Student: A phenylalanine sits between a leucine and an isoleucine in one loop of our target, a bacterial riboflavin kinase. How does this 76-residue minibinder meet it?

Target: MTVTSRVVHGSKHGRSIGYPTVNLAVTDAVRAAFKEYGVYAVCAMVRGEAYCGALFWGVRSLFIEMDPVCEISLLDFSGDVYGEQVSVEVIQRIRPAVTVVDKDELKQLIKKDIQDAQKAYDLFRS

Starting binder: QGFEDFPGDIQEKIRMKVKLLRDQGMFRWKGNTTVLRHIADPDYDDDSDDPNPPYYSVTVYKDGSFEAELVDPALQ

This is the structural model for those sequences.
């Protein structure tokens, strides 16, 4: 399953998580593509190049806001792609969304998510 | 200080967030409780703001109740 959306600026709340992140506009297509909150292993096409990603779809528990976000932590990615379209191929859901108590715990979860996403990505790419 | 002293809009936002997180099954229980922390300043910016901002500490119980207090780490 593939969904395309435009890169937007992320919120102020989650910038320093240790991996480059791409924030996608939460369109109706994005909401339809991701039926359950969680972290997904993805293949992200950015400027014609494929990257392994861990996509978070859900609400941030460290903030009071209730609007969901679509954020992809990319492995081996660098560059500024704000405003560009990104195509995301979903490989599998790797975990449900869960609350965290602080940013340190969030960073540790994201580190594991990237490791798990890479395992799924490697199998997906044959 | 306590939840009943918060502004009414903050009380409603916390109540709605607890309901959302519960309905989505996102809590990680430790015994009968779980603790949430919500940064109090909605405009908080990691790059330019206090690294230890005030937050709402919300203790959620399995019976459906919760308590909340505003915590300012600078007053410790």
């Amino acid at each position: 399953m593939t969904v395309t959306s435009r890169v937007v600026h992320g919120s102020k709340h989650g910038r320093s998580i240790g991996y480059p992140t791409v924030n996608l506009a939460v369109t109706d297509a994005v909401r339809a593509a991701f039926k359950e909150y969680g972290v997904y292993a993805v293949c992200a096409m950015v400027r014609g190049e494929a990257y392994c990603g861990a996509l978070f779809w859900g609400v941030r528990s460290l903030f009071i806001e209730m609007d969901p976000v679509c954020e992809i932590s990319l492995l081996d990615f660098s560059g500024d792609v704000y405003g560009e379209q990104v195509s995301v191929e979903v490989i599998q859901r790797i975990r449900p969304a869960v609350t965290v108590v602080d940013k340190d715990e969030l960073k540790q979860l994201i580190k594991k998510d990237i490791q798990d996403a890479q395992k799924a990505y490697d199998l997906f790419r044959s | 200080q306590g939840f009943e002293d918060f502004p009414g809009d903050i009380q409603e936002k916390i109540r709605m967030k607890v309901k959302l997180l519960r309905d989505q099954g996102m809590f990680r229980w430790k015994g009968n409780t779980t603790v949430l922390r919500h940064i109090a300043d909605p405009d908080y910016d990691d790059d330019s703001d206090d690294p230890n901002p005030p937050y709402y500490s919300v203790t959620v119980y399995k019976d459906g109740s919760f308590e909340a207090e505003l915590v300012d780490p600078a007053l410790q």

Tutor: That is the target's Phe63. The binder's first helix and first strand meet its loop, while binder loops reach the target's Thr99 and Arg15. Every structure and verdict on binding here is computed, not measured. We compare each round's mutations with the template, the best design so far.

Student: Round 1 is G25V+D43W. These binder loop residues only graze the target's Ala97 and Lys12, respectively.

Tutor: The pair ranks far worse, with no reliable pose. Valine may strain a turn suited to glycine, or tryptophan may be too bulky.

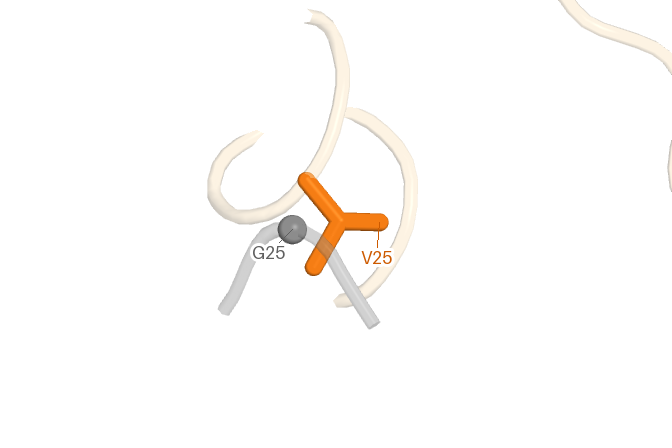
G25V laid onto the earlier pose, with the old side chain gray and the new orange; target residues, blue in these close-ups, are too distant to appear. The close-ups each come from a single predicted structure, whose polar contacts are dashed; the text goes by what most predictions agree on, which may be fewer bonds.

Student: Round 2 is I10V, in the first helix, where isoleucine just brushes the target's Ile64.

Tutor: The ranking is essentially unchanged, so the template stays. Valine makes no lasting contact, suggesting that this touch matters little.

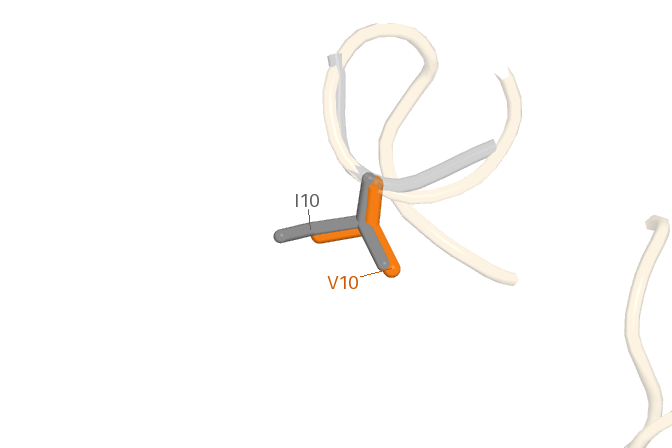
I10V, with no target residue near enough to draw.

Student: Round 3 is L21V+R28Y. Helix residue Leu21 rests on the target's Thr99. Loop residue Arg28 touches Val98, hydrogen-bonds to the Thr99 backbone and pairs with Glu105.

Tutor: Predicted binding is far weaker, and no dependable pose emerges. Tyrosine cannot form the salt bridge and valine has less reach, so either could be responsible.

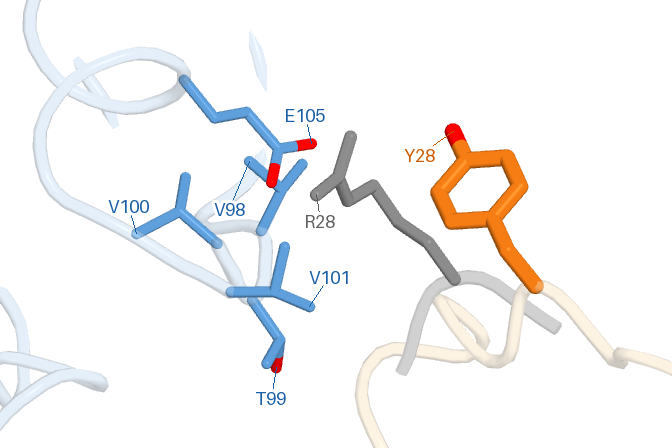
R28Y beside the target's Val98, Thr99 and Glu105.

Student: And round 4, R28L alone, replacing that same arginine?

Tutor: It ranks worse. Leucine keeps the Val98 contact but loses the hydrogen bond and salt bridge, so a greasy side chain probably suits this polar spot poorly.

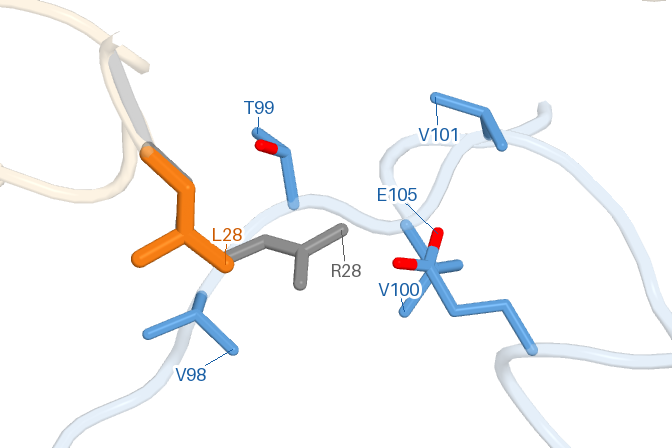
R28L near the target's Val98, Thr99 and Glu105.

Student: Round 5 is K17E+P42K. From the helix, Lys17 hydrogen-bonds to the backbone of the target's Arg60, Phe63 and Glu65. Pro42, in a loop, skims His13 and Glu65.

Tutor: This ranks far worse and yields no trustworthy pose. Backbone carbonyl oxygens welcome lysine's positive tip and would likely repel glutamate, though losing proline could also contribute.

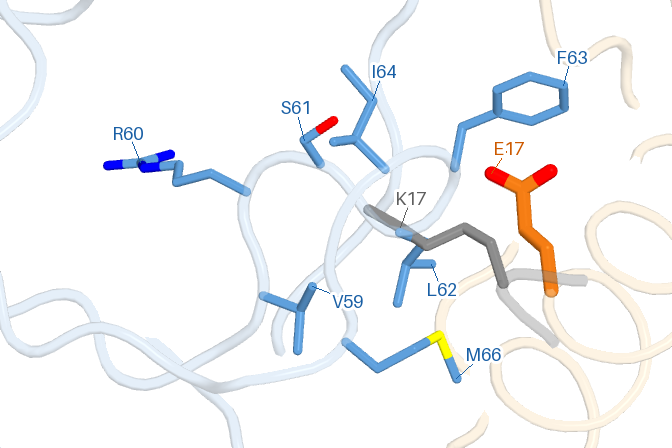
K17E facing the target loop around Arg60 and Phe63.

Student: Round 6 is G25W+H38N. Gly25 lies by the target's Ala97. His38, on the first strand, hydrogen-bonds to the Ser61 backbone and leans against Phe63 and Ile64.

Tutor: The design is predicted to bind far more weakly, without a credible pose. Tryptophan may disrupt the turn, or asparagine may cover the hydrophobic residues too poorly.

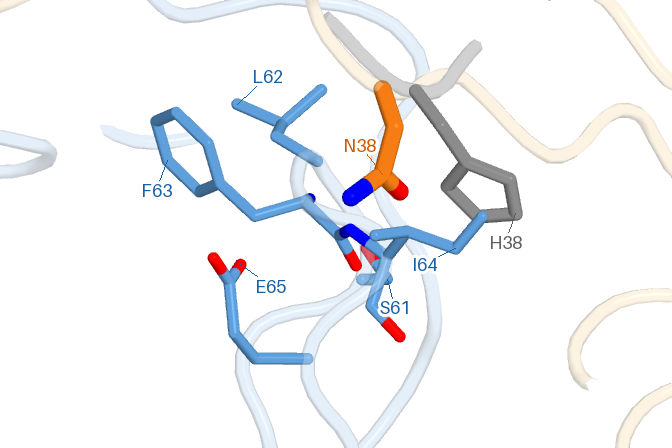
H38N laid onto the earlier pose, by the target's Ser61, Phe63 and Ile64.

Student: Round 7 is K13R+L20Q, both in the helix. Lys13 lies against the target's Ile64, and Leu20 against Val59 and Met66.

Tutor: Together they rank worse. Those contacts persist, and Gln20 even adds a hydrogen bond to the Met66 backbone, so the contacts don't explain the drop.

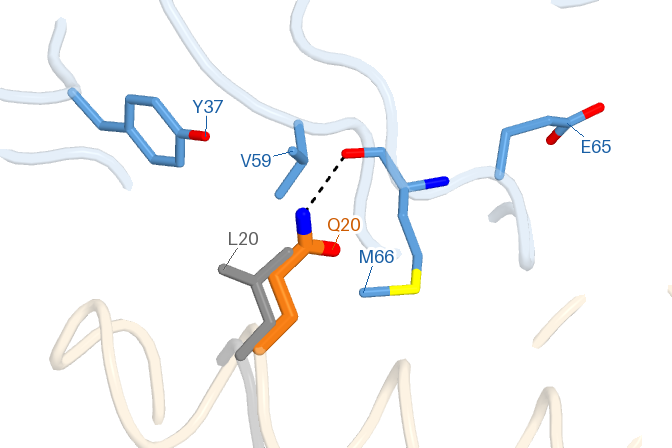
L20Q beside the target's Val59 and Met66.

Student: Round 8 is R28E+H38N, changing the partners of the target's Glu105 and of its Phe63 loop.

Tutor: The ranking falls sharply, and no convincing pose is found. Glutamate could repel Glu105, but H38N also appears in round 6, so the blame is uncertain.

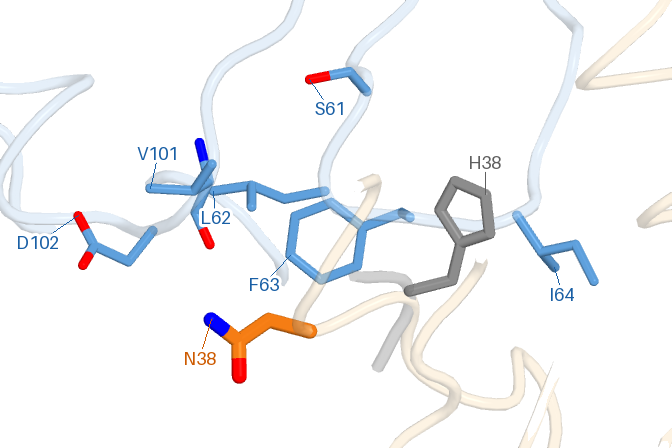
H38N laid onto the earlier pose, near the target's Leu62, Phe63 and Ile64.

Student: Round 9 is L20Q+R28K, replacing the leucine against the target's Val59 and Met66 and the arginine paired with Glu105.

Tutor: This is predicted to bind more tightly and becomes the template. Curiously, Gln20 hardly reaches Met66, and Lys28 holds no stable contact. The binder shifts, bringing its Ile14 and Lys17 against the target's Ile64 and pairing its Lys13 with Glu65. That new seating may explain the gain, but neither mutation is isolated.

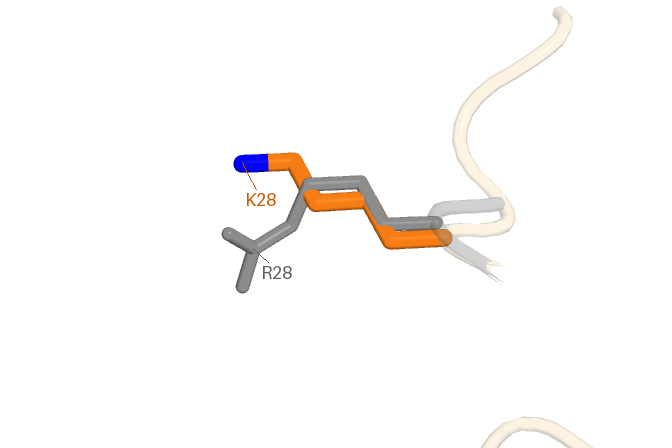
R28K, with the old binder laid onto the new pose and no target residue near enough to draw.

Student: Round 10 is K13R+Q20L. Lys13 now contacts the target's Ile64 and Glu65, while Gln20 grazes Met66.

Tutor: It ranks worse. The pose moves and Leu20 regains Val59 and Met66, but Arg13 keeps only Ile64. Arginine is suspect, since round 7 also contains it, although it is never tested alone.

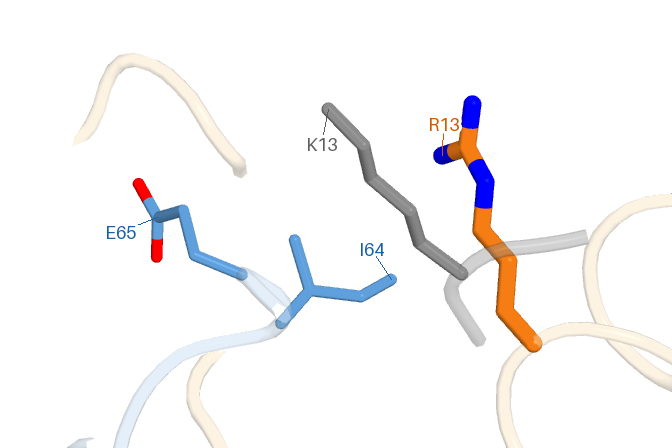
K13R near the target's Ile64 and Glu65.

Student: Round 11 is R37D+I39L, on the first strand. Arg37 brushes the target's Leu62, while Ile39 hydrogen-bonds to it backbone to backbone and touches Phe63.

Tutor: Predicted binding weakens greatly. Asp37 has no steady partner. Leu39 contacts Leu62, Phe63 and Ile64, but the backbone bond disappears as the pose shifts. Isoleucine's branched shape may hold the strand better, or the charge reversal may hurt.

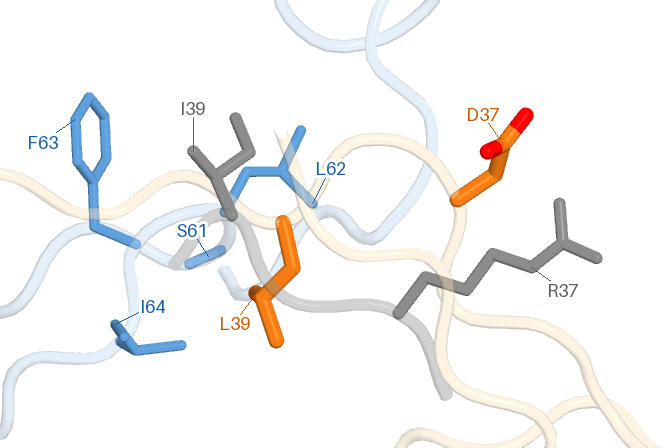
I39L and R37D along the target's Ser61 to Ile64.

Student: Round 12 is H38F. The histidine still bonds to the target's Ser61 backbone and touches Phe63 and Ile64.

Tutor: It ranks better and joins L20Q+R28K in the template. Phenylalanine gives up the hydrogen bond but contacts Leu62, Phe63 and Ile64. Covering these hydrophobic side chains with a nonpolar ring appears to be worth more.

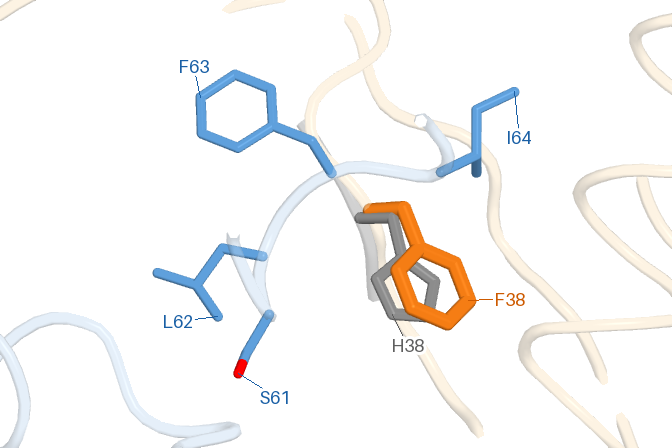
H38F against the target's Leu62, Phe63 and Ile64.

Student: Round 13 is Y56E, on the second strand, where tyrosine meets the target's Ile64.

Tutor: The variant is predicted to bind more weakly. Glutamate still reaches Ile64, but a charge is probably a poorer neighbor for it than a ring. The binder's Phe38 also loses Leu62.

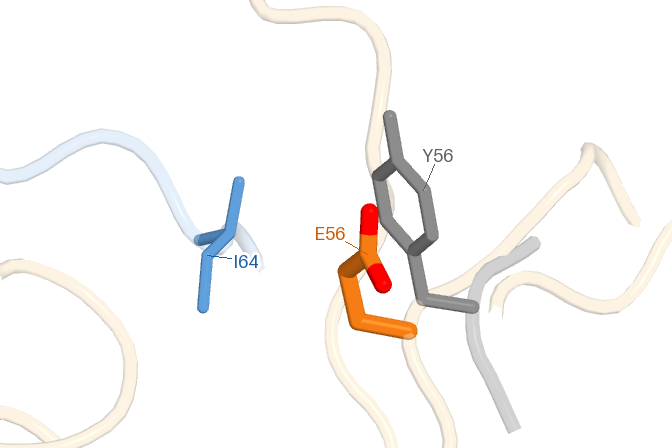
Y56E beside the target's Ile64.

Student: Round 14 is K17V+Y56L. Lys17 bonds to the backbone of the target's Arg60 and Phe63 and touches Ile64 and Met66. Tyr56 touches Ile64 too.

Tutor: That ranks far worse. Leu56 keeps Ile64, but the binder slides, leaving Val17 against Thr99. Its Lys13 takes over the backbone bonds, which suggests that the loop attracts an amine even at the cost of displacing the binder.

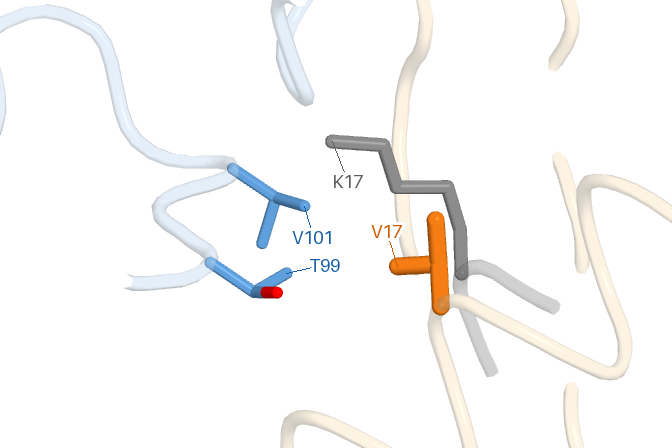
K17V, with the old binder laid onto the new pose, near the target's Thr99 and Val101.

Student: Round 15 is D47E+S48A, in a binder loop. Asp47 nestles by the target's Ser11 and bonds to the backbone from Lys12 to Arg15. Ser48 skims Arg15.

Tutor: A worse ranking follows. Glu47 moves along to Gly14, Arg15 and Ser16, bonding to the Ile17 backbone, while Ala48 grazes His13. The longer acid may fit less well, though losing serine could matter too.

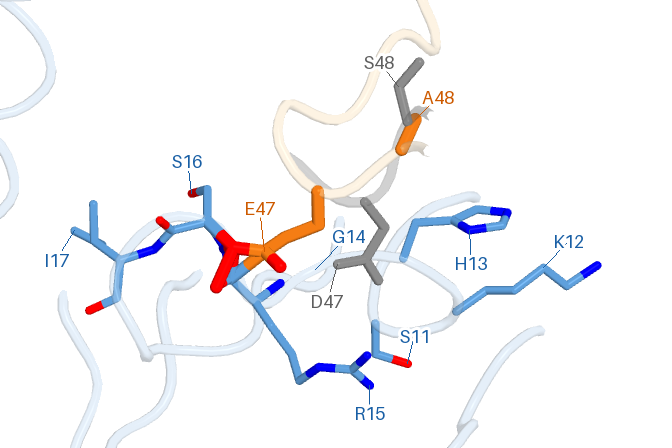
D47E and S48A along the target's Ser11 to Ile17.

Student: Round 16 is F38L, replacing the ring against the target's Leu62, Phe63 and Ile64.

Tutor: Binding is predicted to be weaker. Leucine retains Phe63 and Ile64 but loses Leu62, so the ring's breadth seems to count as well as its hydrophobicity.

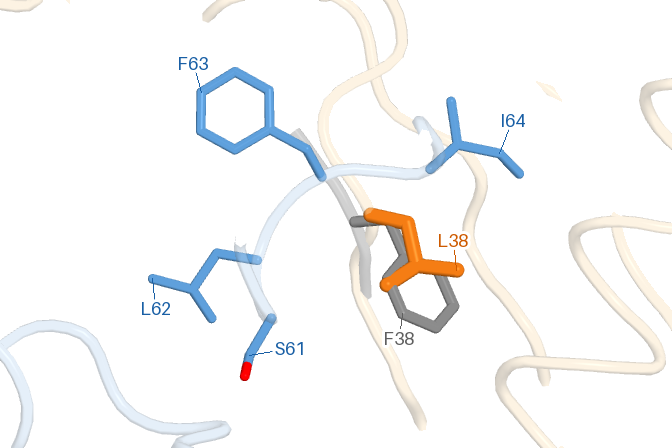
F38L by the target's Leu62, Phe63 and Ile64.

Student: Round 17 is K17L alone, at the lysine bonded to the target's Arg60 and Phe63 backbone.

Tutor: It ranks far worse. Leucine still touches Ile64 and Met66, but the hydrogen bonds vanish and the pose shifts. This points to lysine's charged tip as the important part, consistent with the glutamate and valine variants.

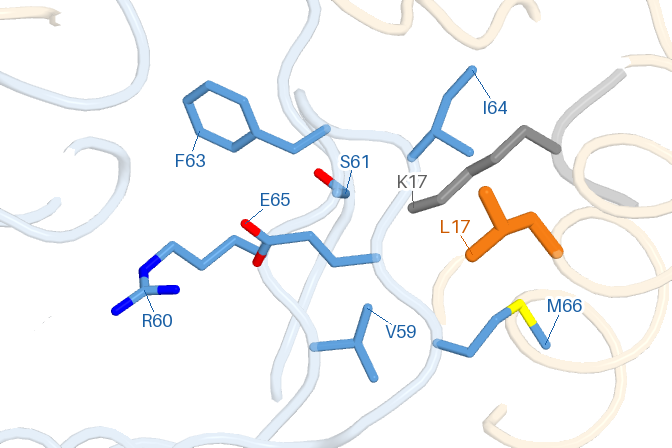
K17L facing the target's Arg60, Phe63, Ile64 and Met66.

Student: Round 18 is L21M. In the template, this helix leucine rests against the target's Val101.

Tutor: The mutation ranks worse. Methionine contacts Thr99 instead, and the binder's Met26 loses Val101 as well. Perhaps the flexible chain fills this space less snugly.

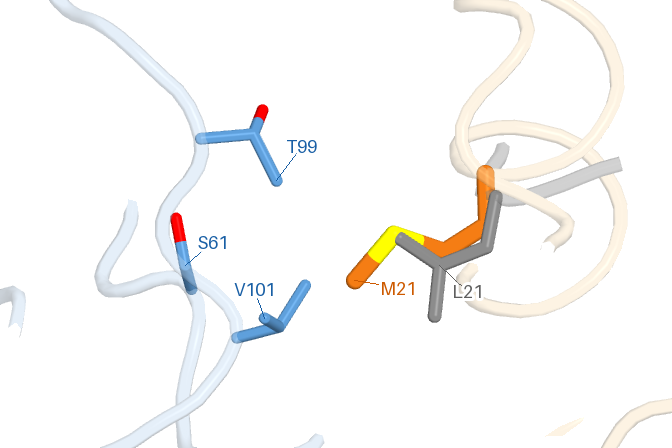
L21M near the target's Thr99 and Val101.

Student: Round 19 is Q20L+D46L. Gln20 grazes the target's Met66 and Thr99. Loop residue Asp46 touches Gly14 and hydrogen-bonds to Ser16.

Tutor: The pair is predicted to bind more tightly and becomes the template. In a shifted pose, Leu20 again covers Val59 and Met66. Leu46 settles against His13, Phe63 and Lys103, its backbone bonding to His13 and Lys103. Extra hydrophobic burial plausibly helps, though the credit cannot be divided.

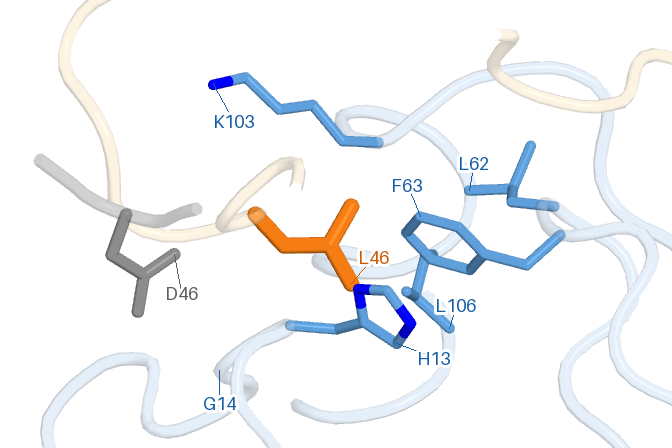
D46L, with the old binder laid onto the new pose, among the target's His13, Phe63 and Lys103.

Student: Which design is best overall?

Tutor: That one, which ranks far better than the start and has a confidently predicted interface. With Leu20 restored, it carries R28K+H38F+D46L, and its Lys28 now bonds to the target's Thr99 backbone and pairs with Glu105.

Final binder: QGFEDFPGDIQEKIRMKVKLLRDQGMFKWKGNTTVLRFIADPDYDLDSDDPNPPYYSVTVYKDGSFEAELVDPALQ

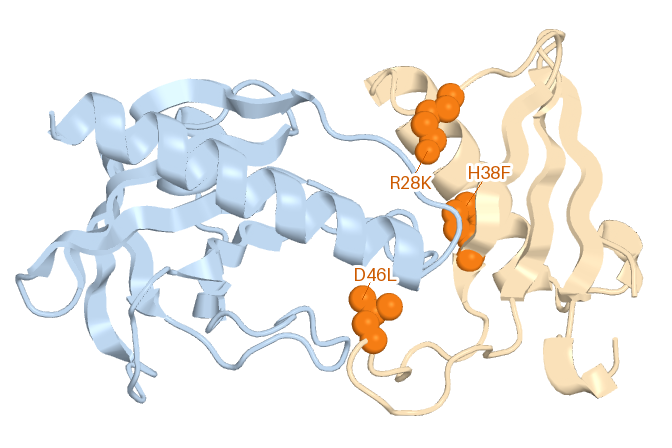
The final complex, with the target pale blue, the binder pale orange and side chains that differ from the start as orange spheres.

Student: So what does this target want from a binder?

Tutor: The predictions favor a binder that grips the Phe63 loop by both its backbone and its side chains. The clearest preferences are binder Lys17, offering an amine to the backbone oxygens, and Phe38, covering the hydrophobic residues. Leu21 and Tyr56 also outrank the single replacements tried.

Paired mutations give softer support for Lys13, Gly25, Arg37 with Ile39, Asp47 with Ser48, and Leu46 with Leu20, although glutamine can serve at 20. A positive side chain seems to suit position 28, near the target's Glu105, while position 10 tolerates trimming.

The predictions argue against leucine at 28, an acid at 56, a smaller side chain at 38 and, above all, giving up the lysine at 17.